This site on a bacterial cyclase poses a mixed chemical problem. A strand with alternating charged and hydrophobic side chains lies beside helices bearing methionine and lysine, so a binder must cover nonpolar surface while accommodating nearby charges and backbone polar groups. Every binding effect described here, like every structure, is a model's prediction rather than a measurement.

Target sequence: MATAIIEHWLEDYDRWLKVYTEHGPARVAAGMAGATVNQDVNDPNHAYVIKKDADLAAFKAFMDNPELKELMQAAGVKDIRVHIIGEGSVHDG

Starting nanobody: QVQLVESGGGSVQAGGSLRLSCAASGNTDSILSMGWFRQAPGKEREGVAALNTIDGETYYADSVKGRFTVSLDNAKNTVYLQMNSLKPEDTALYYCAADNKFSFRKRLDPDDYDYWGQGTQVTVSA

Predicted complex (target, then binder):
């Protein structure tokens, strides 16, 4: 299990968000539900999708989908950057 | 933590071939991009070839297209650079690089990579 952080550079956040929301059932089916969507504080068209407790094999299979790649381009995704990091731990403070 | 170890460098006459290998160890499941870079004396480090580990898409510098091939053996966590039709201008220190980031763009910019090998020398004589 890992945390996946997917940076998105978007033409228009609101247009992308509608497509992202409509694609929700596909994320549920792939075990990729429950991500948060966070905008950069200085750039509303720079968004971070953060999925904790991601199964890395399922994530890679979900991302290796030509239909998803086409959908992201149609939704106005100019680029993404995927980061894979370990699960967080809580330290008092 | 990812460690990269290159091998396969050496001296060859122009027109010859060499195959470089880069073995990755450590947290290799997190690697999403791997590439080859080179630096000749007095020049900036430049991207040669790269691939992403999700769909295997490859990218090449214009100067090596048709002559060099990058490939990945997932079972061994090893990336290869097959270099054919070598020229004296290919003489350089060749570095393997890896990163835990994936992007739609070509990943031939050295600033995009966090993990680096020590380099292996390739020398091509006329």
């Amino acid at each position: 299990m890992a945390t996946a952080i997917i940076e998105h550079w978007l033409e228009d956040y609101d247009r992308w968000l509608k497509v992202y929301t409509e694609h929700g059932p596909a994320r549920v089916a792939a075990g990729m539900a429950g991500a948060t969507v966070n905008q950069d504080v200085n750039d509303p068209n720079h968004a971070y999708v953060i999925k904790k407790d991601a199964d890395l094999a399922a994530f890679k299979a979900f991302m290796d989908n030509p239909e998803l790649k086409e959908l992201m381009q149609a939704a106005g995704v100019k680029d993404i950057r995927v980061h894979i990091i370990g699960e967080g731990s809580v330290h008092d403070g | 933590q990812v460690q990269l170890v290159e091998s396969g460098g050496g001296s060859v006459q122009a027109g010859g071939s060499l195959r470089l290998s880069c073995a990755a160890s450590g947290n290799t499941d997190s690697i999403l991009s791997m590439g080859w870079f080179r630096q000749a004396p007095g020049k900036e480090r430049e991207g040669v070839a790269a691939l992403n580990t999700i769909d295997g898409e490859t990218y090449y510098a214009d100067s090596v297209k048709g002559r060099f091939t990058v490939s990945l053996d997932n079972a061994k966590n090893t990336v290869y650079l097959q270099m054919n039709s070598l020229k004296p201008e290919d003489t350089a220190l060749y570095y393997c690089a890896a990163d835990n980031k994936f992007s739609f763009r070509k990943r031939l910019d050295p600033d995009d990579y966090d993990y680096w090998g020590q380099g292996t020398q390739v020398t091509v004589s006329a």

Numbering is sequential along each chain, not by an antibody scheme. At the start, the binder's CDR3 lies along target D79 to V82, with F104 against target K69, M72 and I80. In CDR2, D55 and E57 form salt bridges with target K69, while CDR1 reaches target K60 and V82. Replacements are always in the binder, and each candidate is compared with its parent, the best design so far.

## Candidate 1

D29A with F104I underperforms in silico. In the parent, D29 makes a backbone hydrogen bond with target K60, and F104 fills the space by target K69, M72 and I80. The candidate has no reliable pose, so poorer filling by the smaller, branched isoleucine is only a possibility.

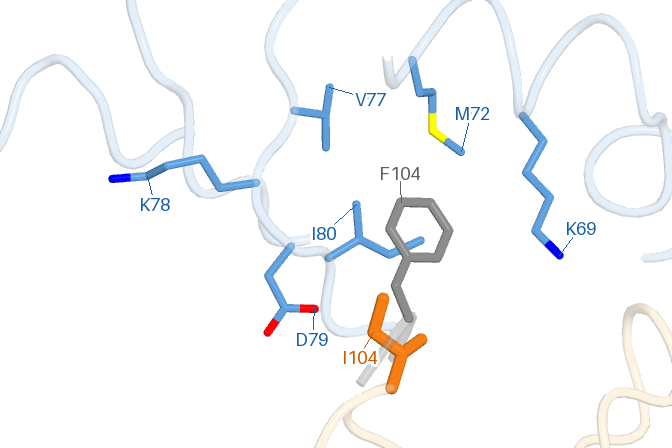
F104I near target K69, M72 and I80, with the old side chain gray, the new one orange and target residues blue. Only one of the repeated predictions is pictured each time, with dashes for its possible hydrogen bonds; the description keeps to bonds found in a majority of the models.

## Candidate 2

The predicted effect of S30A, N100M and F104M is negative. S30 and N100 only graze the target strand, making F104 the most engaged residue replaced. Flexible methionine may substitute poorly for a flat ring, but the model finds no convincing pose to check.

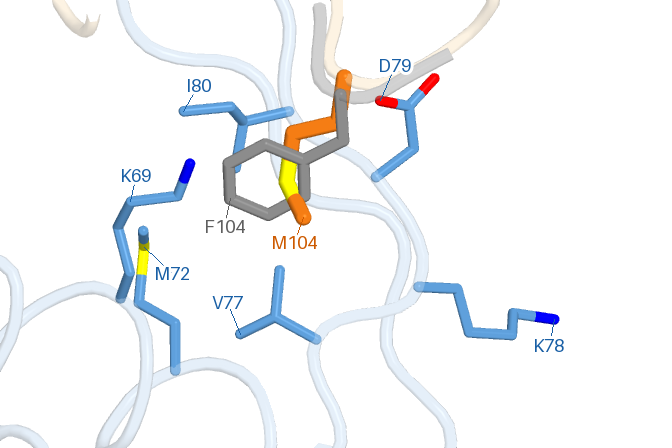
F104M beside target K69, M72 and I80.

## Candidate 3

N52S, K101Y and D109G together rank higher and are carried forward. Positions 52 and 109 have no stable target contact before or after. K101 lies against target R81, whereas Y101 also packs on W9 and D79 and hydrogen-bonds to D79. Tyrosine plausibly helps by offering a broad ring and a donor while removing a positive charge beside arginine.

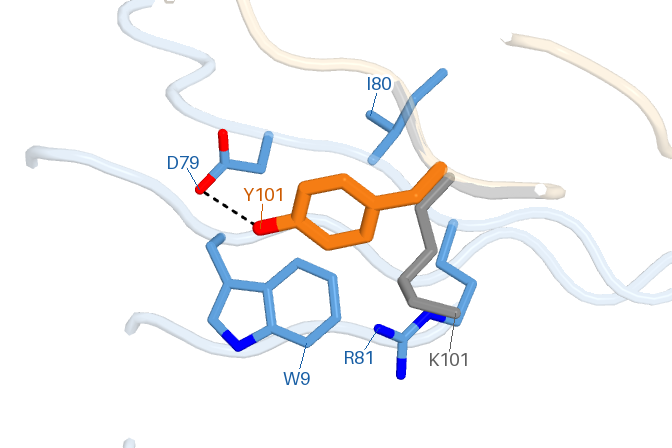
K101Y among target W9, D79 and R81, with the old binder superimposed on the new pose.

## Candidate 4

N27V with R105L is predicted to improve binding, giving a new parent. V27 trades a hydrogen bond to the backbone of target I84 for packing against that residue. R105, initially paired with target D79, has no stable contact by this stage; L105 rests on target K78, perhaps using its hydrocarbon stem. Binder F104 gains a backbone hydrogen bond with K78, although F102 loses packing on target M72 and I80.

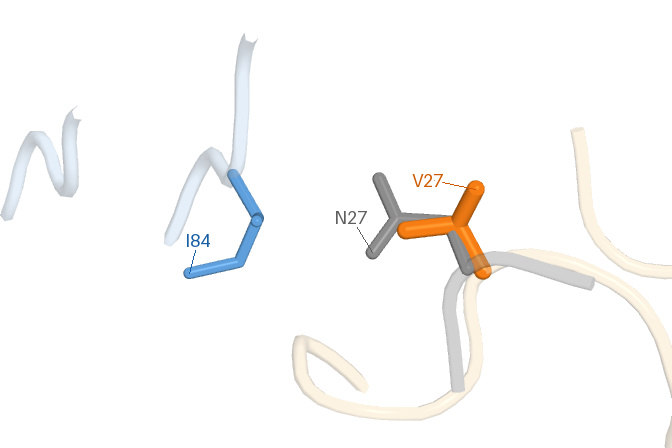
N27V next to target I84.

## Candidate 5

Combining D29E, S30E and D99S outperforms the parent by a wide margin in silico, and all three are kept. The longer E29 turns a glancing contact with target L56 into packing. E30 retains packing on target V82 and adds a hydrogen bond to the I84 backbone. S99 gives up a faint contact with target R81.

Elsewhere, binder I54 and F102 gain packing on target I80, and framework N74 hydrogen-bonds to target D64. The salt bridges to target K69 disappear, suggesting that close fit matters more here than those charge pairs.

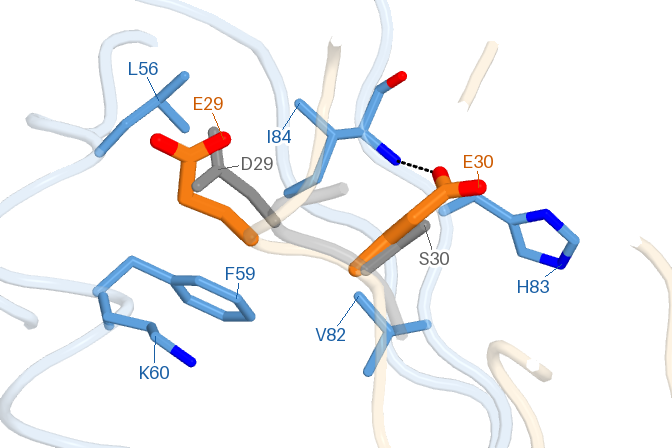
D29E and S30E near target L56, V82 and I84.

## Candidate 6

N100Y, Y101V and F104L rank far lower. In the parent, N100 now hydrogen-bonds to target R81 and the V82 backbone; tyrosine keeps only R81 packing and the bond between backbones. V101 loses target W9 and D79, and binder E30 loses its hold on the strand. L104 keeps the phenylalanine's partners, so the visible damage lies mainly along the strand.

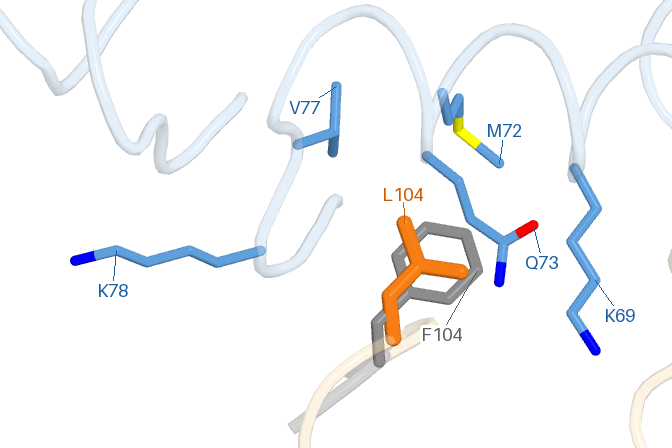
F104L among target K69, M72, Q73 and V77.

## Candidate 7

E30W, D55Y and F102L are predicted to be harmful. W30 packs on target L56, F59, K60 and I84 but forfeits the hydrogen bond to I84. Y55 adds target M72 and a hydrogen bond to the M63 backbone, while L102 preserves the contacts with target I80. Binder V27, E29 and I54 each lose packing, so the bulky rings may gain contacts at their neighbours' expense.

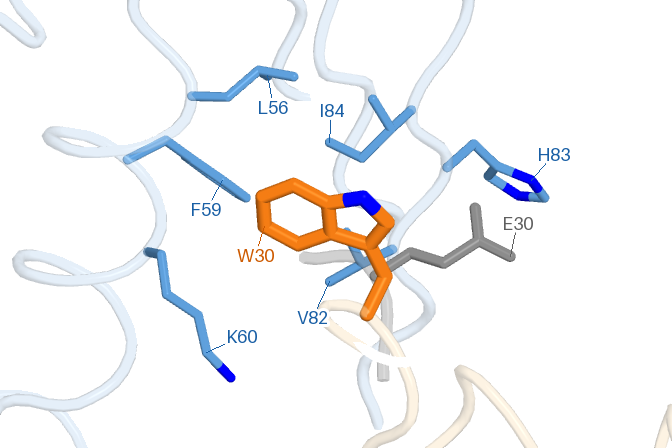
E30W near target L56, F59, K60 and I84.

## Candidate 8

For F102L, L105F and D114G, the predicted effect is strongly negative. The parent's F102 and L105 pack on target I80 and K78, and D114 forms a salt bridge with target R81. Glycine cannot supply that charge, a plausible cost, though no trustworthy pose emerges to confirm it.

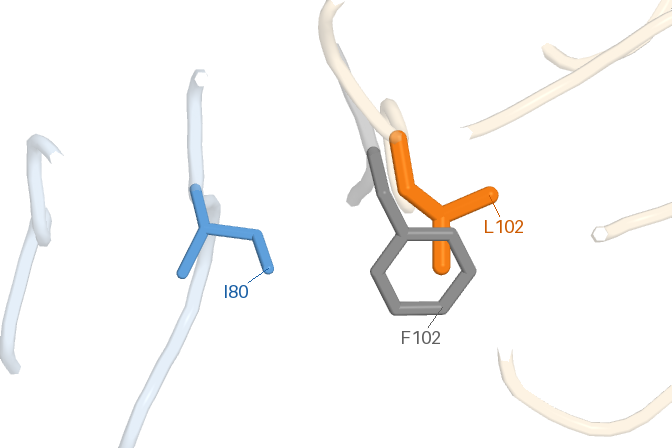
F102L at target I80, with the variant overlaid on the parent's pose.

## Candidate 9

I54H, D55G and Y101N underperform badly in silico, and the pose is uncertain. In the parent, I54 packs on target K69, M72 and I80, and D55 on K69. Histidine brings polarity to a largely nonpolar patch, glycine removes a side chain, and asparagine probably cannot span target W9, D79 and R81 as tyrosine does.

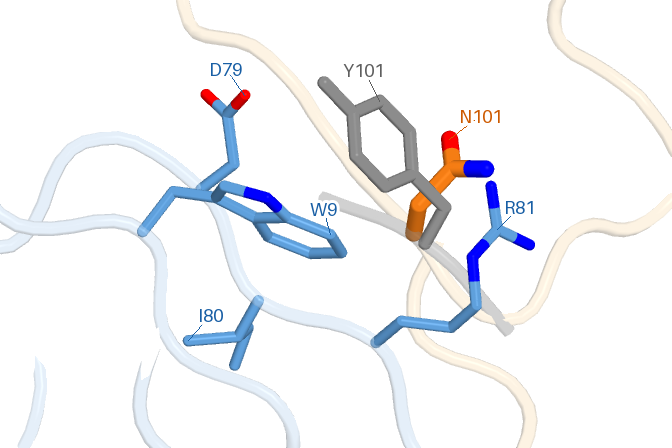
Y101N near target W9, D79 and R81, with the variant placed on the parent's pose.

## Candidate 10

D55A with S103Q is predicted to impair binding severely. A55 still packs on target K69, and binder E57 regains its salt bridge there. Q103 rests against target D79 but lacks serine's hydrogen bond, perhaps because its longer side chain overshoots. These modest contact changes leave the size of the drop unexplained.

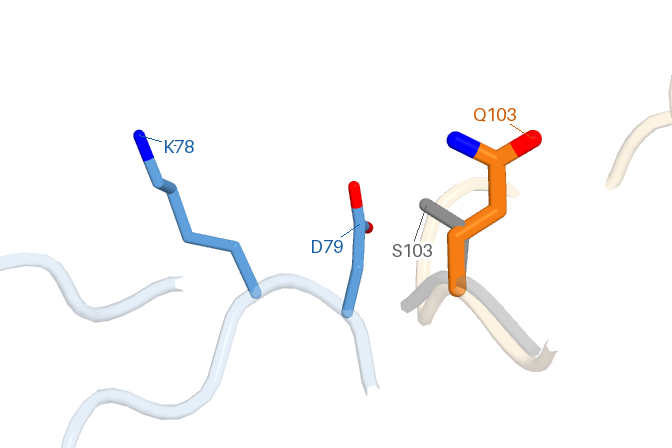
S103Q beside target K78 and D79.

## Candidate 11

Y101D with F104L ranks much lower and yields no dependable pose. Aspartate removes the ring and puts a negative charge where tyrosine hydrogen-bonds to target D79, so repulsion is plausible. Leucine also offers less surface to target M72 and its neighbours.

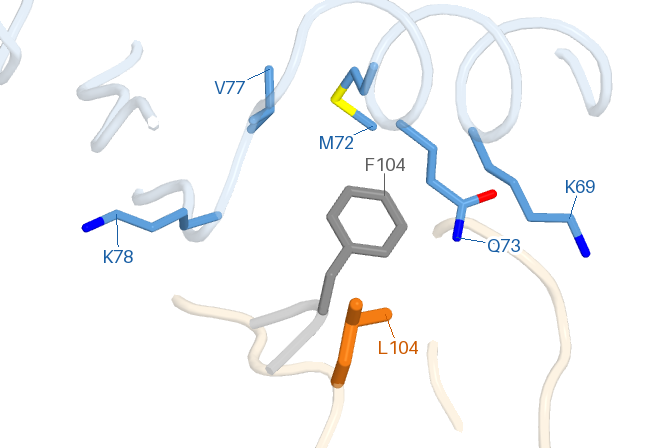
F104L near target K69, M72, Q73 and V77, with the variant overlaid on the parent's pose.

## Candidate 12

E30Q, S103N and F104I are predicted to be very harmful. Q30 keeps glutamate's contacts, and N103 still hydrogen-bonds to target D79. I104, however, loses target K69 and V77 while picking up K78. Binder I54 leaves target M72 and I80, and L105 leaves K78, suggesting disturbed hydrophobic packing despite preserved hydrogen bonds.

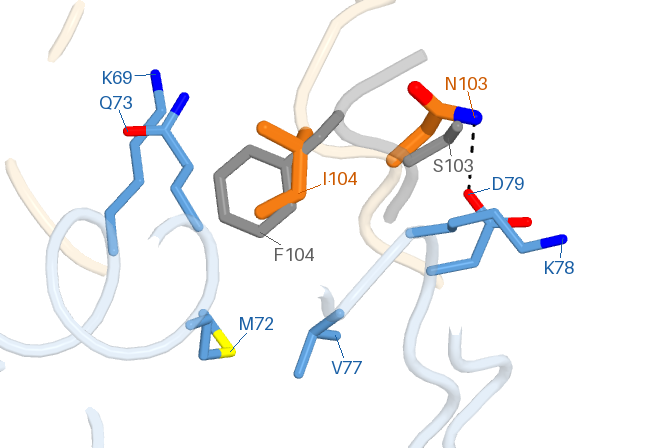
F104I and S103N near target M72, Q73, K78 and D79.

## Candidate 13

The pair F102S and F104I underperforms heavily in silico. S102 keeps the backbone hydrogen bond with target I80 but no longer packs there, and I104 makes no lasting contact. Binder I54 again loses target M72 and I80. Backbone pairing apparently cannot compensate for losing both rings.

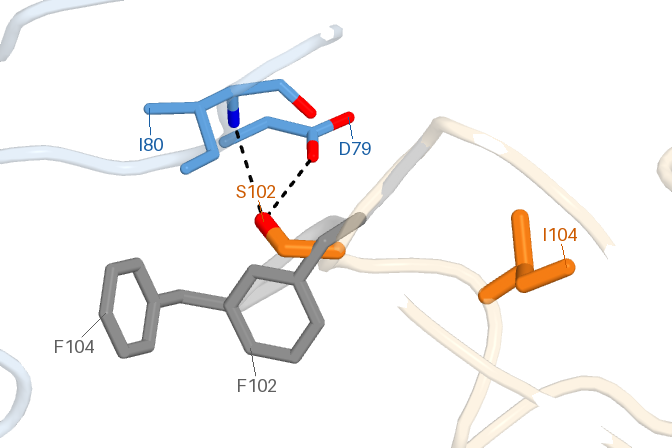
F102S and F104I near target D79 and I80, with the old binder superimposed on the new pose.

## Candidate 14

With E29D, D55G and Y101W, the design ranks far lower. D29 still packs on target L56, but G55 only brushes target K69. W101 covers target D79 and R81 while losing W9 and the hydrogen bond to D79. This hints that tyrosine's shape and hydroxyl matter beyond aromaticity, though the glycine could also be responsible.

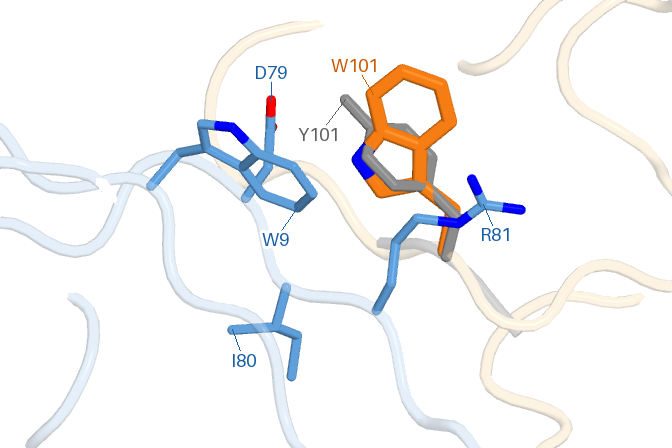
Y101W near target W9, D79 and R81.

## Candidate 15

T53V, Y101D and D114N have a strongly negative predicted effect. T53 has only marginal contact with target D64. The other replacements bring an acid toward target D79 and neutralize the partner of target R81. Both seem electrostatically unfavorable, but the pose is too uncertain to tell.

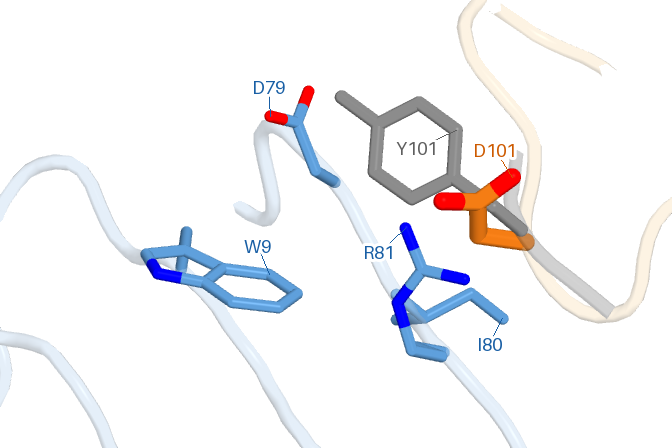
Y101D near target W9, D79 and R81, with the variant placed on the parent's pose.

## Candidate 16

E29Y, L32V and L105F are predicted to impair binding greatly, with no well-defined pose. In the parent, E29 packs on target L56, L32 on I80 and V82, and L105 on K78. Valine may fall short of the strand, while the new rings may crowd their sites.

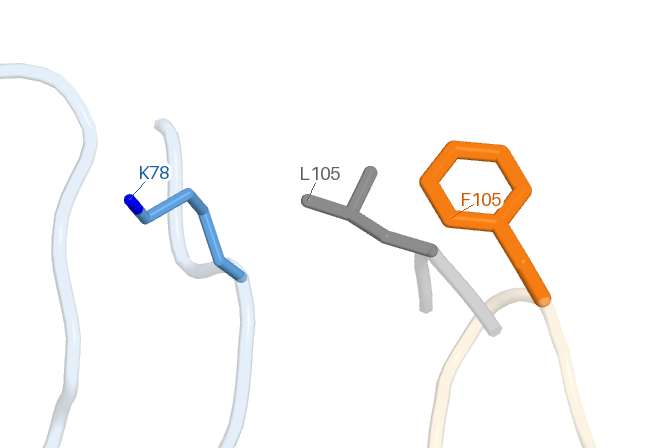
L105F at target K78, with the variant overlaid on the parent's pose.

## What the target wants

Candidate 5 is the best overall, ranking far above the start with a confidently modelled interface. It carries N27V, D29E, S30E, N52S, D99S, K101Y, R105L and D109G.

Final sequence: QVQLVESGGGSVQAGGSLRLSCAASGVTEEILSMGWFRQAPGKEREGVAALSTIDGETYYADSVKGRFTVSLDNAKNTVYLQMNSLKPEDTALYYCAASNYFSFLKRLGPDDYDYWGQGTQVTVSA

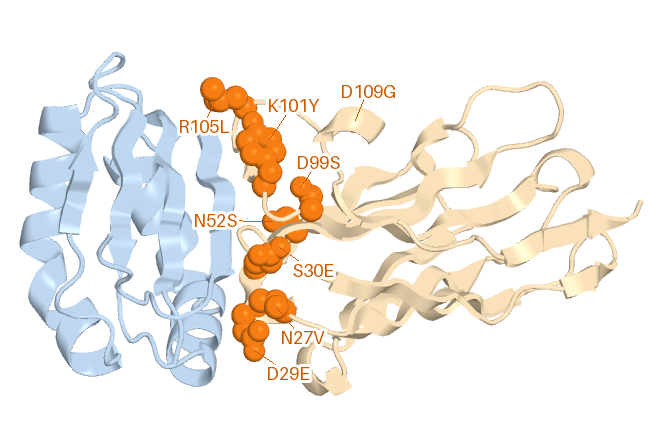
The final complex, with the target pale blue, the binder pale orange and side chains that differ from the start as orange spheres.

No replacement is tested alone, so individual preferences remain inferences. The predictions favor a CDR3 that pairs with the target strand, using backbone hydrogen bonds from binder N100, F102 and F104 to target V82, I80 and K78. Along this strand, they favor compact polar residues at binder 100 and 103, tyrosine at 101 to bridge target W9, D79 and R81, and an acid at 114 facing R81.

For packing, they favor phenylalanine at binder 102 against target I80 and at 104 against K69, M72, Q73 and V77, supported by aliphatic V27, L32, I54 and L105. Glutamates at binder 29 and 30 reach target L56 and the strand around I84, while D55 rests on K69.

The predictions argue against shrinking the CDR3 aromatics, placing an acid at 101 or adding bulky rings at 29, 30 or 105. Salt bridges to target K69 appear to be a poor trade for close packing, since they return in several lower-ranked candidates.